The target is a tRNA-binding domain-containing protein from Katanobacteria.

Target sequence: MISFEDFSKVDIRAGYVEECTKVEGSVKLIRLIVDFGELGKKQILTALGEFFTPEQVQGLTALFVVNMTPRKLMGFESEGMIMGTEEDLPKILLAPEGVAPGTRII

Starting minibinder sequence: QSLAERFARIMRKFMKDPEEIERAARKLGIDYKKALRKIEDFFIPLLEAYDEGGGSNEEAERLLEEYLDLFEKNPGAFLEMVARLSQ

Every structure and every judgment about binding here comes from a computed prediction, and none from a measurement.

Round 1 mutates binder alanine 4 to leucine, and the model predicts severely impaired binding. In the starting design, Ala4 sits in helix 1 and rests against the target's Met74. With leucine there, the binder can no longer be placed on the target with confidence, so there are no new contacts to inspect. A plausible reading is that the space beside Met74 fits a methyl group but not a branched side chain. The starting design remains the template, meaning the best design so far and the one the next mutation is made on.

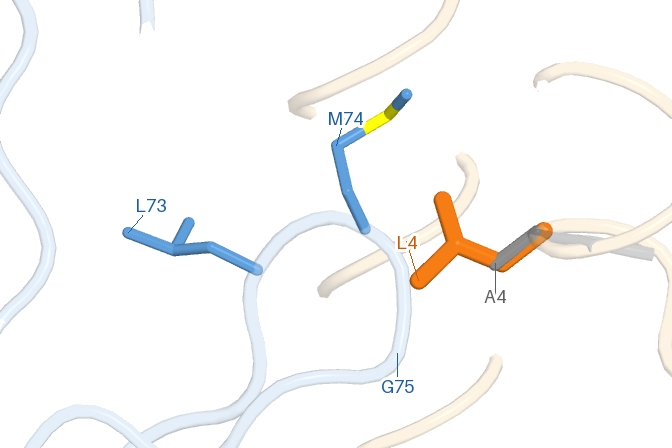
Alanine 4 to leucine, overlaid on the template's pose near target Leu73, Met74 and Gly75, with the old side chain in gray, the new one in orange and target residues in blue. Each close-up shows one of several predicted models, with close polar atoms joined by dashes; a bond that most other predictions lack is treated as absent in the text.

Round 2 changes binder phenylalanine 7 to methionine, which on its own appears binding-neutral in the prediction. Phe7, a turn along helix 1 from Ala4, also lies against target Met74, and Met7 keeps that contact. Both side chains are sizeable and hydrophobic, which suggests that nonpolar cover matters more here than the aromatic ring. The template keeps Phe7.

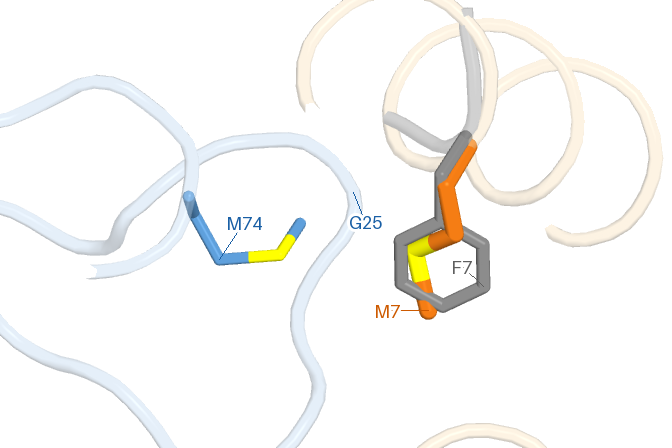
Phenylalanine 7 to methionine, shown with target Gly25 and Met74.

In round 3, proline 45 to glutamate in the binder is expected to raise affinity for the target. Position 45 is in helix 3, and neither residue makes a consistent contact with the target. The only change at the interface is that binder Glu40 stops leaning on target Lys28, so the contacts don't explain the gain. Proline lacks the backbone NH that a helix uses for hydrogen bonding, and replacing it may make helix 3 more regular. Glu45 goes into the template.

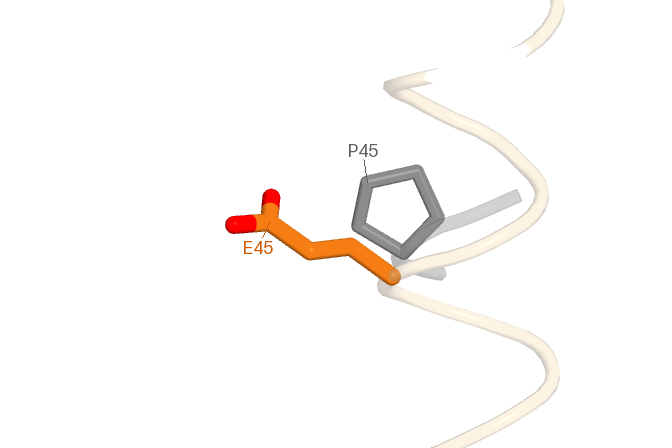
Proline 45 to glutamate, with no target residue near enough to be drawn.

Round 4 combines three binder mutations: alanine 4 to serine, lysine 33 to leucine and glutamate 48 to arginine. The computed verdict is that binding gets much worse. In the template, Ala4 touches target Met74, Lys33 in helix 3 has no lasting target contact, and Glu48, further along that helix, forms a salt bridge with target Arg71. The variant has no reliable docked arrangement. Arginine facing arginine could be repulsive, and a hydroxyl may suit Met74 less well than a plain methyl, but the blame can't be assigned to any one mutation. All three are dropped.

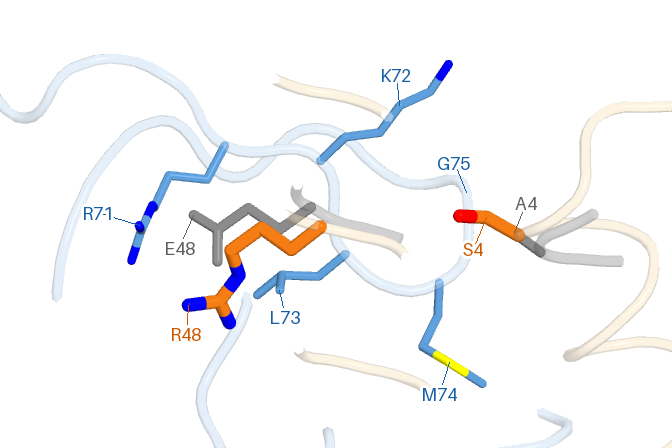
Glutamate 48 to arginine and alanine 4 to serine, shown with the target stretch from Arg71 to Gly75.

Round 5 mutates binder alanine 8 to leucine, and the predicted effect on binding, judged against the template, is a large improvement. Ala8, in helix 1, only grazes target Glu24, Gly25 and Met74. Leu8 reaches far enough to settle against Val23, Gly25 and Ser26 in one target loop and Met74 in another. It probably fills a gap that alanine leaves open, burying nonpolar surface against both loops at once.

Elsewhere, binder Arg12 gains a hydrogen bond to the backbone of target Glu24, and binder Leu47 comes into contact with Met74. The binder's Met15 and Ile44 lose touch with target Val27 and Leu29, respectively. The template now carries Leu8 and Glu45.

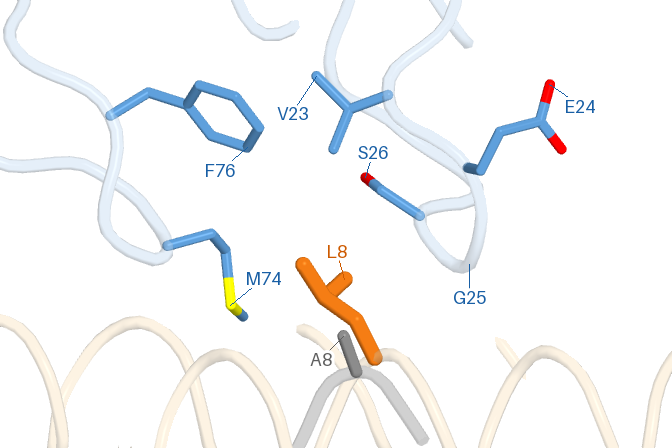
Alanine 8 to leucine, shown with target Val23 through Ser26, Met74 and Phe76.

Round 6 changes binder glutamate 40 to phenylalanine, for which the model returns sharply impaired binding. Glu40 extends from helix 3 to lie along target Ser26, Val27 and Lys28, hydrogen bonding to Ser26 and to the backbone of Val27. A carboxylate is well suited to accepting hydrogen bonds from a loop's hydroxyl and NH groups. A phenyl ring can't replace those bonds and adds bulk, which may be why the variant finds no convincing position on the target. Glu40 stays.

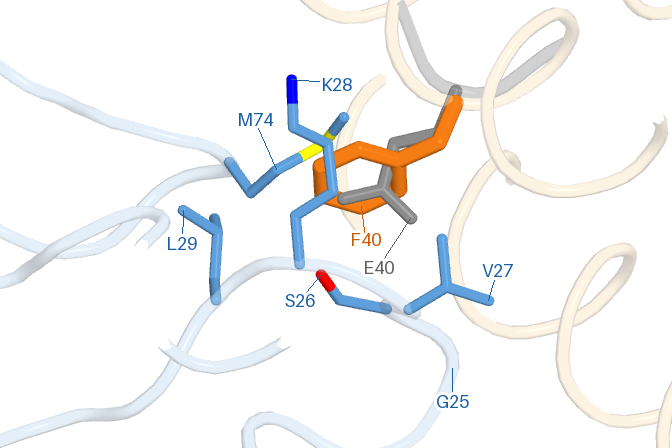
Glutamate 40 to phenylalanine, overlaid on the template's pose beside target Gly25 through Leu29 and Met74.

Round 7 mutates binder alanine 4 to methionine, and taken alone this appears to strongly disfavor binding in the model. Met4 still touches target Met74, as alanine does, but the surrounding contacts shift. Binder Leu8 loses target Val23 and Ser26, and binder Arg12 loses its hydrogen bond to the Glu24 backbone. New contacts from binder Met15 to target Ser26 and Val27, and from binder Glu40 to Met74, don't make up the difference. Together with round 1, this suggests that a large residue at position 4 disturbs how helix 1 sits. The template keeps Ala4.

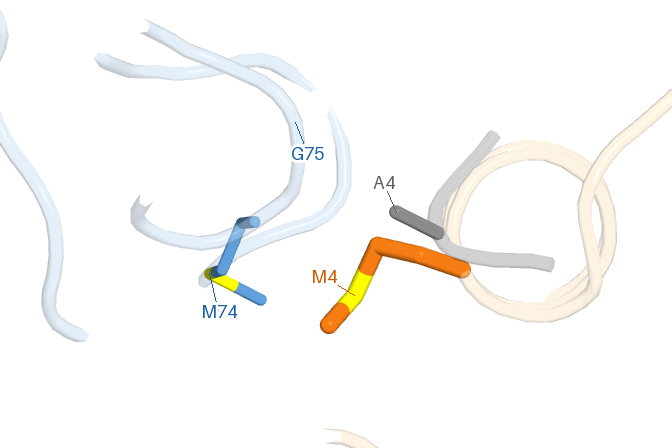
Alanine 4 to methionine, shown with target Met74 and Gly75.

In round 8, arginine 12 to threonine in the binder is expected to leave affinity about where it is. Arg12, in helix 1, lies over target Glu24 and Gly25 and hydrogen bonds to the Glu24 backbone. Thr12 still touches Glu24 and bonds to the Gly25 backbone instead, while binder Met15 regains contact with target Val27. One backbone hydrogen bond seems to stand in for the other, so neither the length nor the charge of arginine looks essential. The template is unchanged.

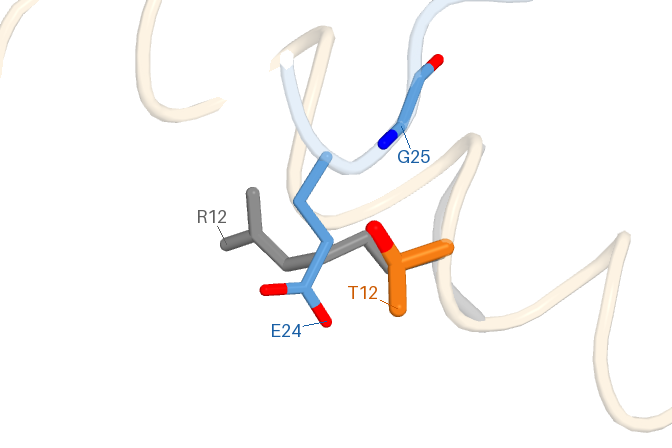
Arginine 12 to threonine, shown with target Glu24 and Gly25.

Round 9 changes binder glutamate 40 to methionine, and the verdict on predicted binding is far worse. Methionine is unbranched and close to glutamate in length, but its thioether is a poor substitute for the carboxylate that bonds to target Ser26 and the Val27 backbone. No trustworthy complex emerges. This points to lost polar chemistry as a problem at position 40, beyond any crowding by a ring. The mutation is discarded.

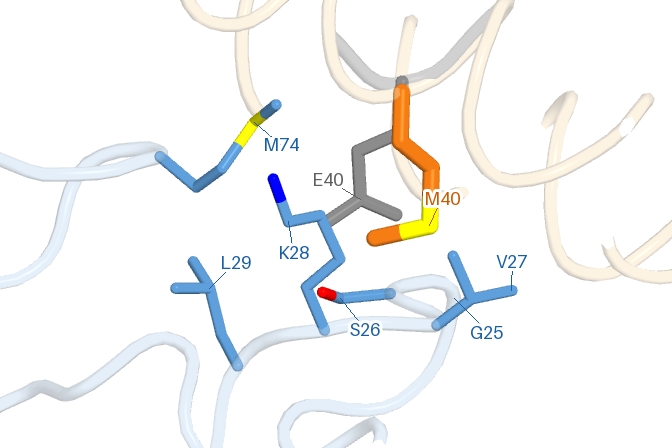
Glutamate 40 to methionine, overlaid on the template's pose near target Ser26, Val27, Lys28 and Met74.

Round 10 brings together phenylalanine 14 to histidine, methionine 15 to glutamine and asparagine 57 to aspartate in the binder. Judged against the template, their modelled effect on binding is neutral. Position 14 in helix 1 and position 57 in a loop have no regular contact with the target before or after. At position 15, methionine's nonpolar contact with target Gly25 becomes a hydrogen bond from glutamine to the same residue's backbone. That may be an even trade, although opposing effects among the three could also cancel. The set is not adopted.

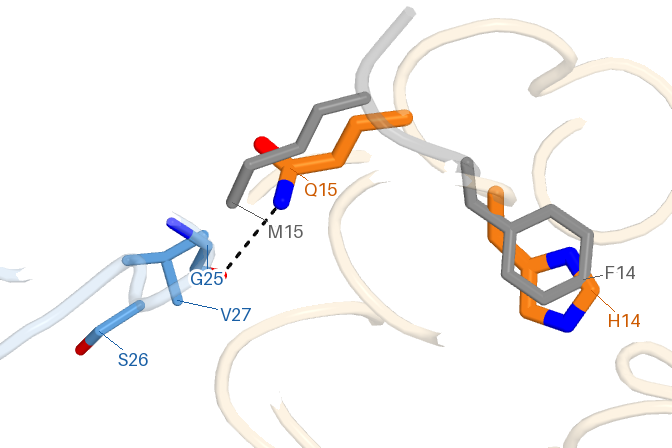
Methionine 15 to glutamine and phenylalanine 14 to histidine, shown with target Gly25, Ser26 and Val27.

Round 11 mutates binder leucine 8 to phenylalanine, and the model reports impaired binding. Phe8 meets the same target residues as Leu8, namely Val23, Gly25, Ser26 and Met74, so the contacts alone don't account for the loss. The likely issue is fit: alanine seems too small for this site, and a larger, flat, rigid ring seems to match it less well than leucine does. Leu8 stays in the template.

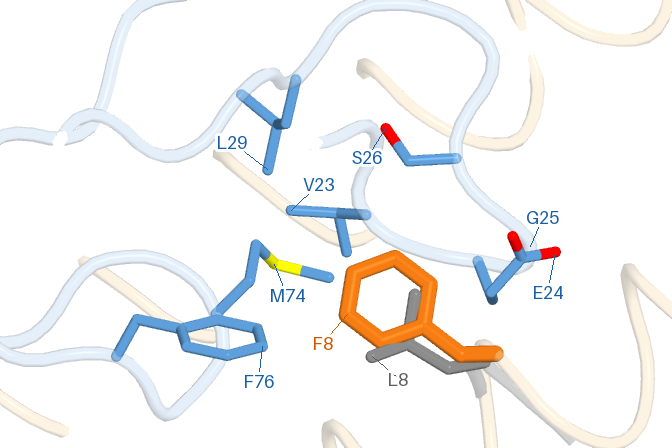
Leucine 8 to phenylalanine, shown with target Val23 through Ser26, Leu29, Met74 and Phe76.

Round 12 changes binder arginine 12 to threonine, aspartate 41 to alanine and glutamate 48 to asparagine. Taken together, they appear to heavily disfavor binding in the prediction. In the template, Arg12 bonds to the backbone of target Glu24, while Asp41 and Glu48 in helix 3 form salt bridges with target Lys28 and Arg71, respectively. The variant can't be docked with any certainty. Since Thr12 alone is neutral in round 8, suspicion falls on removing the two acidic groups, though their separate effects are unknown. The template stays as it is.

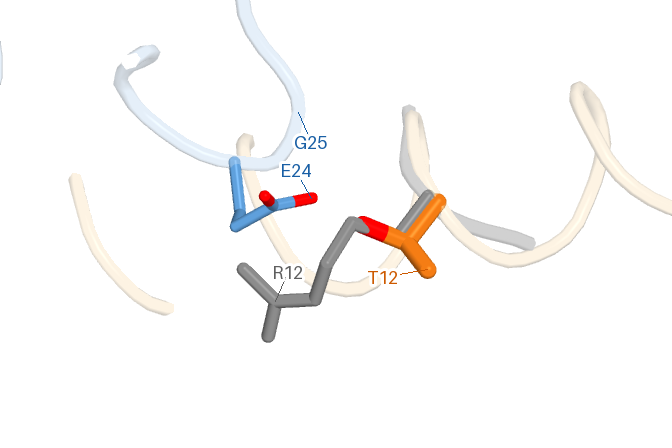
Arginine 12 to threonine, overlaid on the template's pose beside target Glu24 and Gly25.

In round 13, methionine 15 to glutamine, arginine 37 to serine and glutamate 48 to serine in the binder are together expected to raise affinity. Gln15 again swaps a nonpolar contact with target Gly25 for a hydrogen bond to its backbone. In helix 3, Arg37 rests on target Lys28 and forms a salt bridge with target Glu50, whereas Ser37 hydrogen bonds to both. Ser48 replaces the salt bridge to target Arg71 with a hydrogen bond. Binder Met11 also picks up target Val27, and binder Arg12 gives up its bond to the Glu24 backbone.

Exposed salt bridges between long, flexible side chains often contribute little, so the serines may engage the same partners at a lower cost in desolvation and lost motion. No mutation is isolated here, however, and the credit belongs to the set. All three join Leu8 and Glu45 in the template.

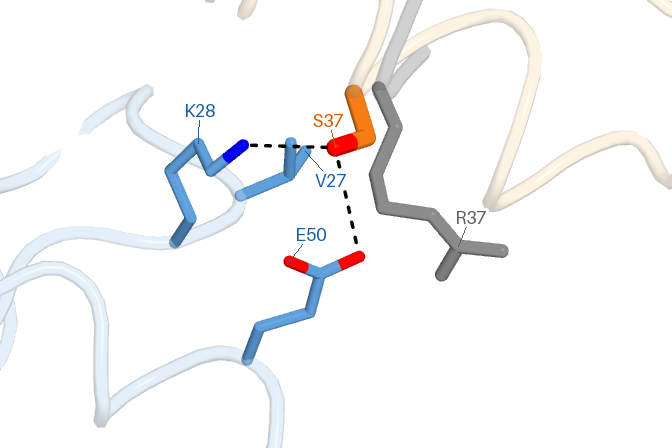
Arginine 37 to serine, shown with target Val27, Lys28 and Glu50.

Round 14 mutates binder glutamate 40 to serine, and the computed verdict is greatly worsened binding. Glu40 still holds target Ser26 and the Val27 backbone in the updated template, while the serine variant has no dependable placement. Serine can form hydrogen bonds, but it is uncharged and probably too short to reach the loop. Polarity alone doesn't seem to be enough, and the template keeps Glu40.

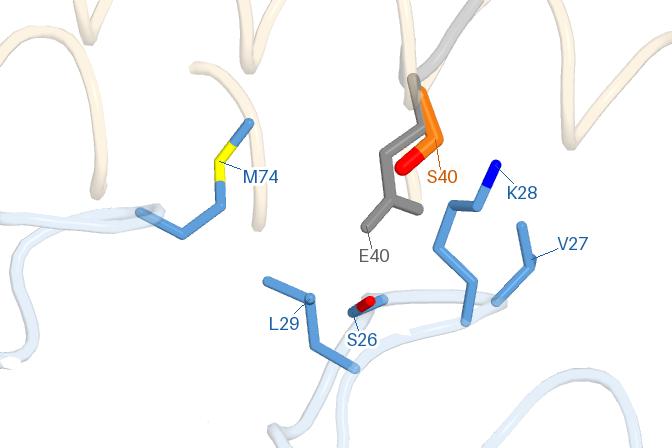
Glutamate 40 to serine, overlaid on the template's pose near target Ser26 through Leu29 and Met74.

Round 15 combines methionine 11 to glutamine, aspartate 41 to glutamate and phenylalanine 43 to leucine in the binder. The predicted effect relative to the template is a large reduction in binding. Met11, in helix 1, sits against target Val27, whereas Gln11 only brushes Gly25 and Val27. Glu41 touches target Lys28 but lacks the salt bridge that Asp41 makes, despite carrying the same charge. In helix 3, Phe43 has a faint contact with target Met74, and Leu43 has none that persists.

Binder Ser37 also loses its hydrogen bond to Lys28, and binder Asp51 loses contact with target Lys72. A new salt bridge from binder Glu52 to target Arg71 doesn't compensate. A poorer fit around Val27 and Lys28 is a reasonable explanation, but it can't be pinned on one mutation. None is kept.

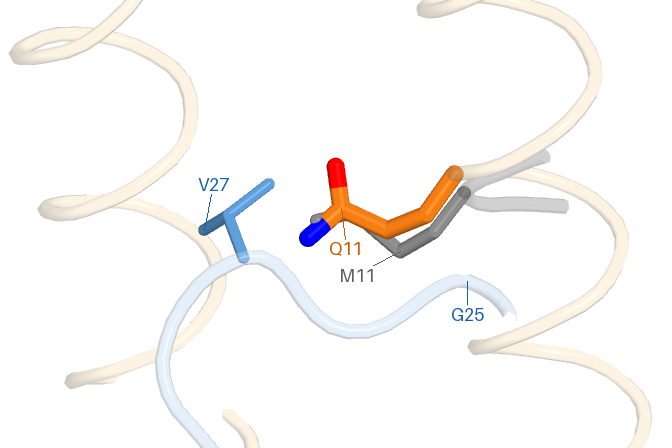
Methionine 11 to glutamine, shown with target Gly25 and Val27.

Round 16 changes binder glutamate 40 to arginine, and the model's output is badly impaired binding. Where glutamate can accept hydrogen bonds from target Ser26 and the Val27 backbone, arginine offers donors and would bring a positive charge close to target Lys28. That mismatch is an inference, since the variant gives no credible bound structure. The template is unchanged.

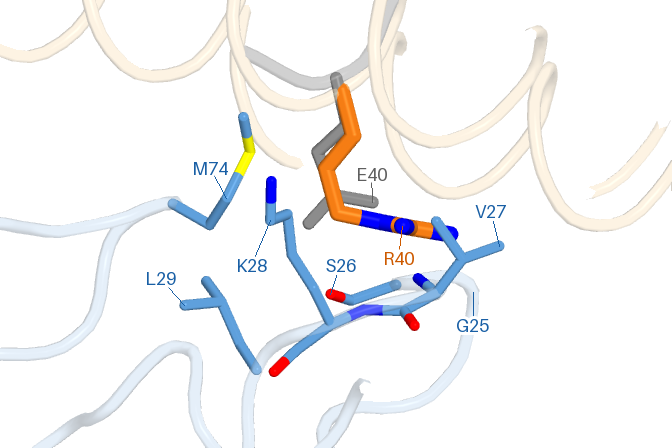
Glutamate 40 to arginine, overlaid on the template's pose beside target Gly25 through Leu29 and Met74.

Round 17 mutates binder glutamate 40 to lysine, which by itself appears to strongly disfavor modelled binding. Lysine's aliphatic stem could in principle lie along target Ser26, Val27 and Lys28 as glutamate's does, but its charged amine can't accept hydrogen bonds, and the binder's position again becomes uncertain. Aromatic, flexible nonpolar, small polar and basic replacements all fare much worse, and the missing carboxylate is the simplest explanation they share. Glu40 is retained.

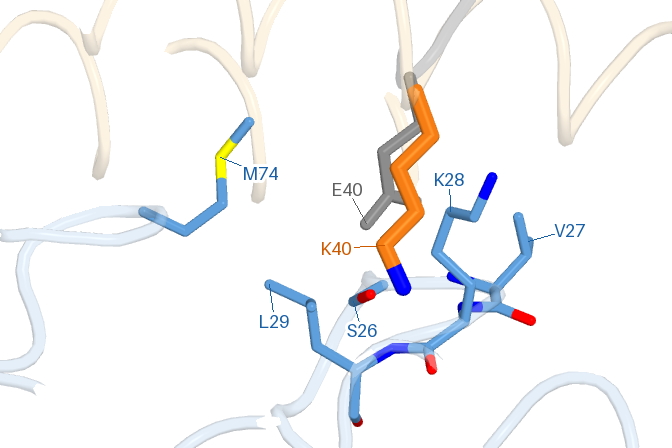
Glutamate 40 to lysine, overlaid on the template's pose near target Ser26, Val27, Lys28, Leu29 and Met74.

The best design overall is the template from round 13. It carries alanine 8 to leucine, methionine 15 to glutamine, arginine 37 to serine, proline 45 to glutamate and glutamate 48 to serine. It is predicted to bind far better than the starting design, and its interface is modelled with confidence.

Final sequence: QSLAERFLRIMRKFQKDPEEIERAARKLGIDYKKALSKIEDFFIELLSAYDEGGGSNEEAERLLEEYLDLFEKNPGAFLEMVARLSQ

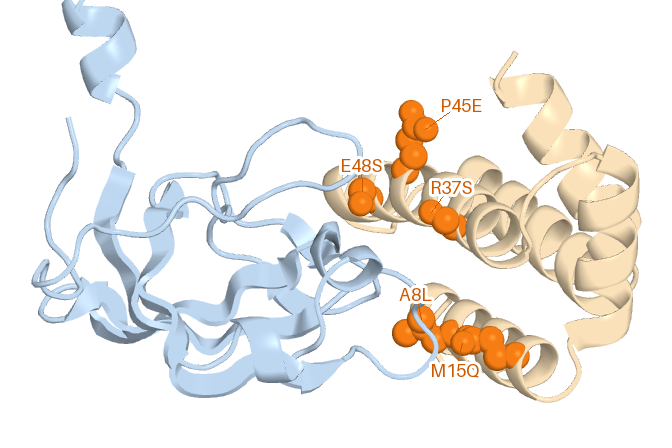
The whole final complex, with the target in pale blue, the binder in pale orange and the side chains that differ from the starting design as orange spheres.

Against this target, the predictions favor a binder that uses helices 1 and 3 to hold the loop from Val23 to Lys28 while surrounding Met74 with nonpolar side chains. The clearest preferences are glutamate at binder position 40, hydrogen bonding to target Ser26 and the Val27 backbone, and leucine at position 8, spanning that loop and Met74. Position 4 does best as alanine, while position 7 accepts phenylalanine or methionine. Binder Ile44 and Leu47 complete the cover on Met74, and binder Met11 and Leu36 lie against Val27, although none of these four is tested alone.

Around that core, the predictions favor polar partners: binder Asp41 for target Lys28, and, as a set, binder Gln15 for the Gly25 backbone, Ser37 for Lys28 and Glu50, and Ser48 for Arg71. Position 12 tolerates arginine or threonine, and position 45 does better with glutamate than with proline. The things to avoid are bulky residues at position 4, alanine or phenylalanine in place of Leu8, and any of the tested replacements for Glu40. Changing Asp41 also calls for caution, since both combinations that alter it are predicted to bind much more weakly.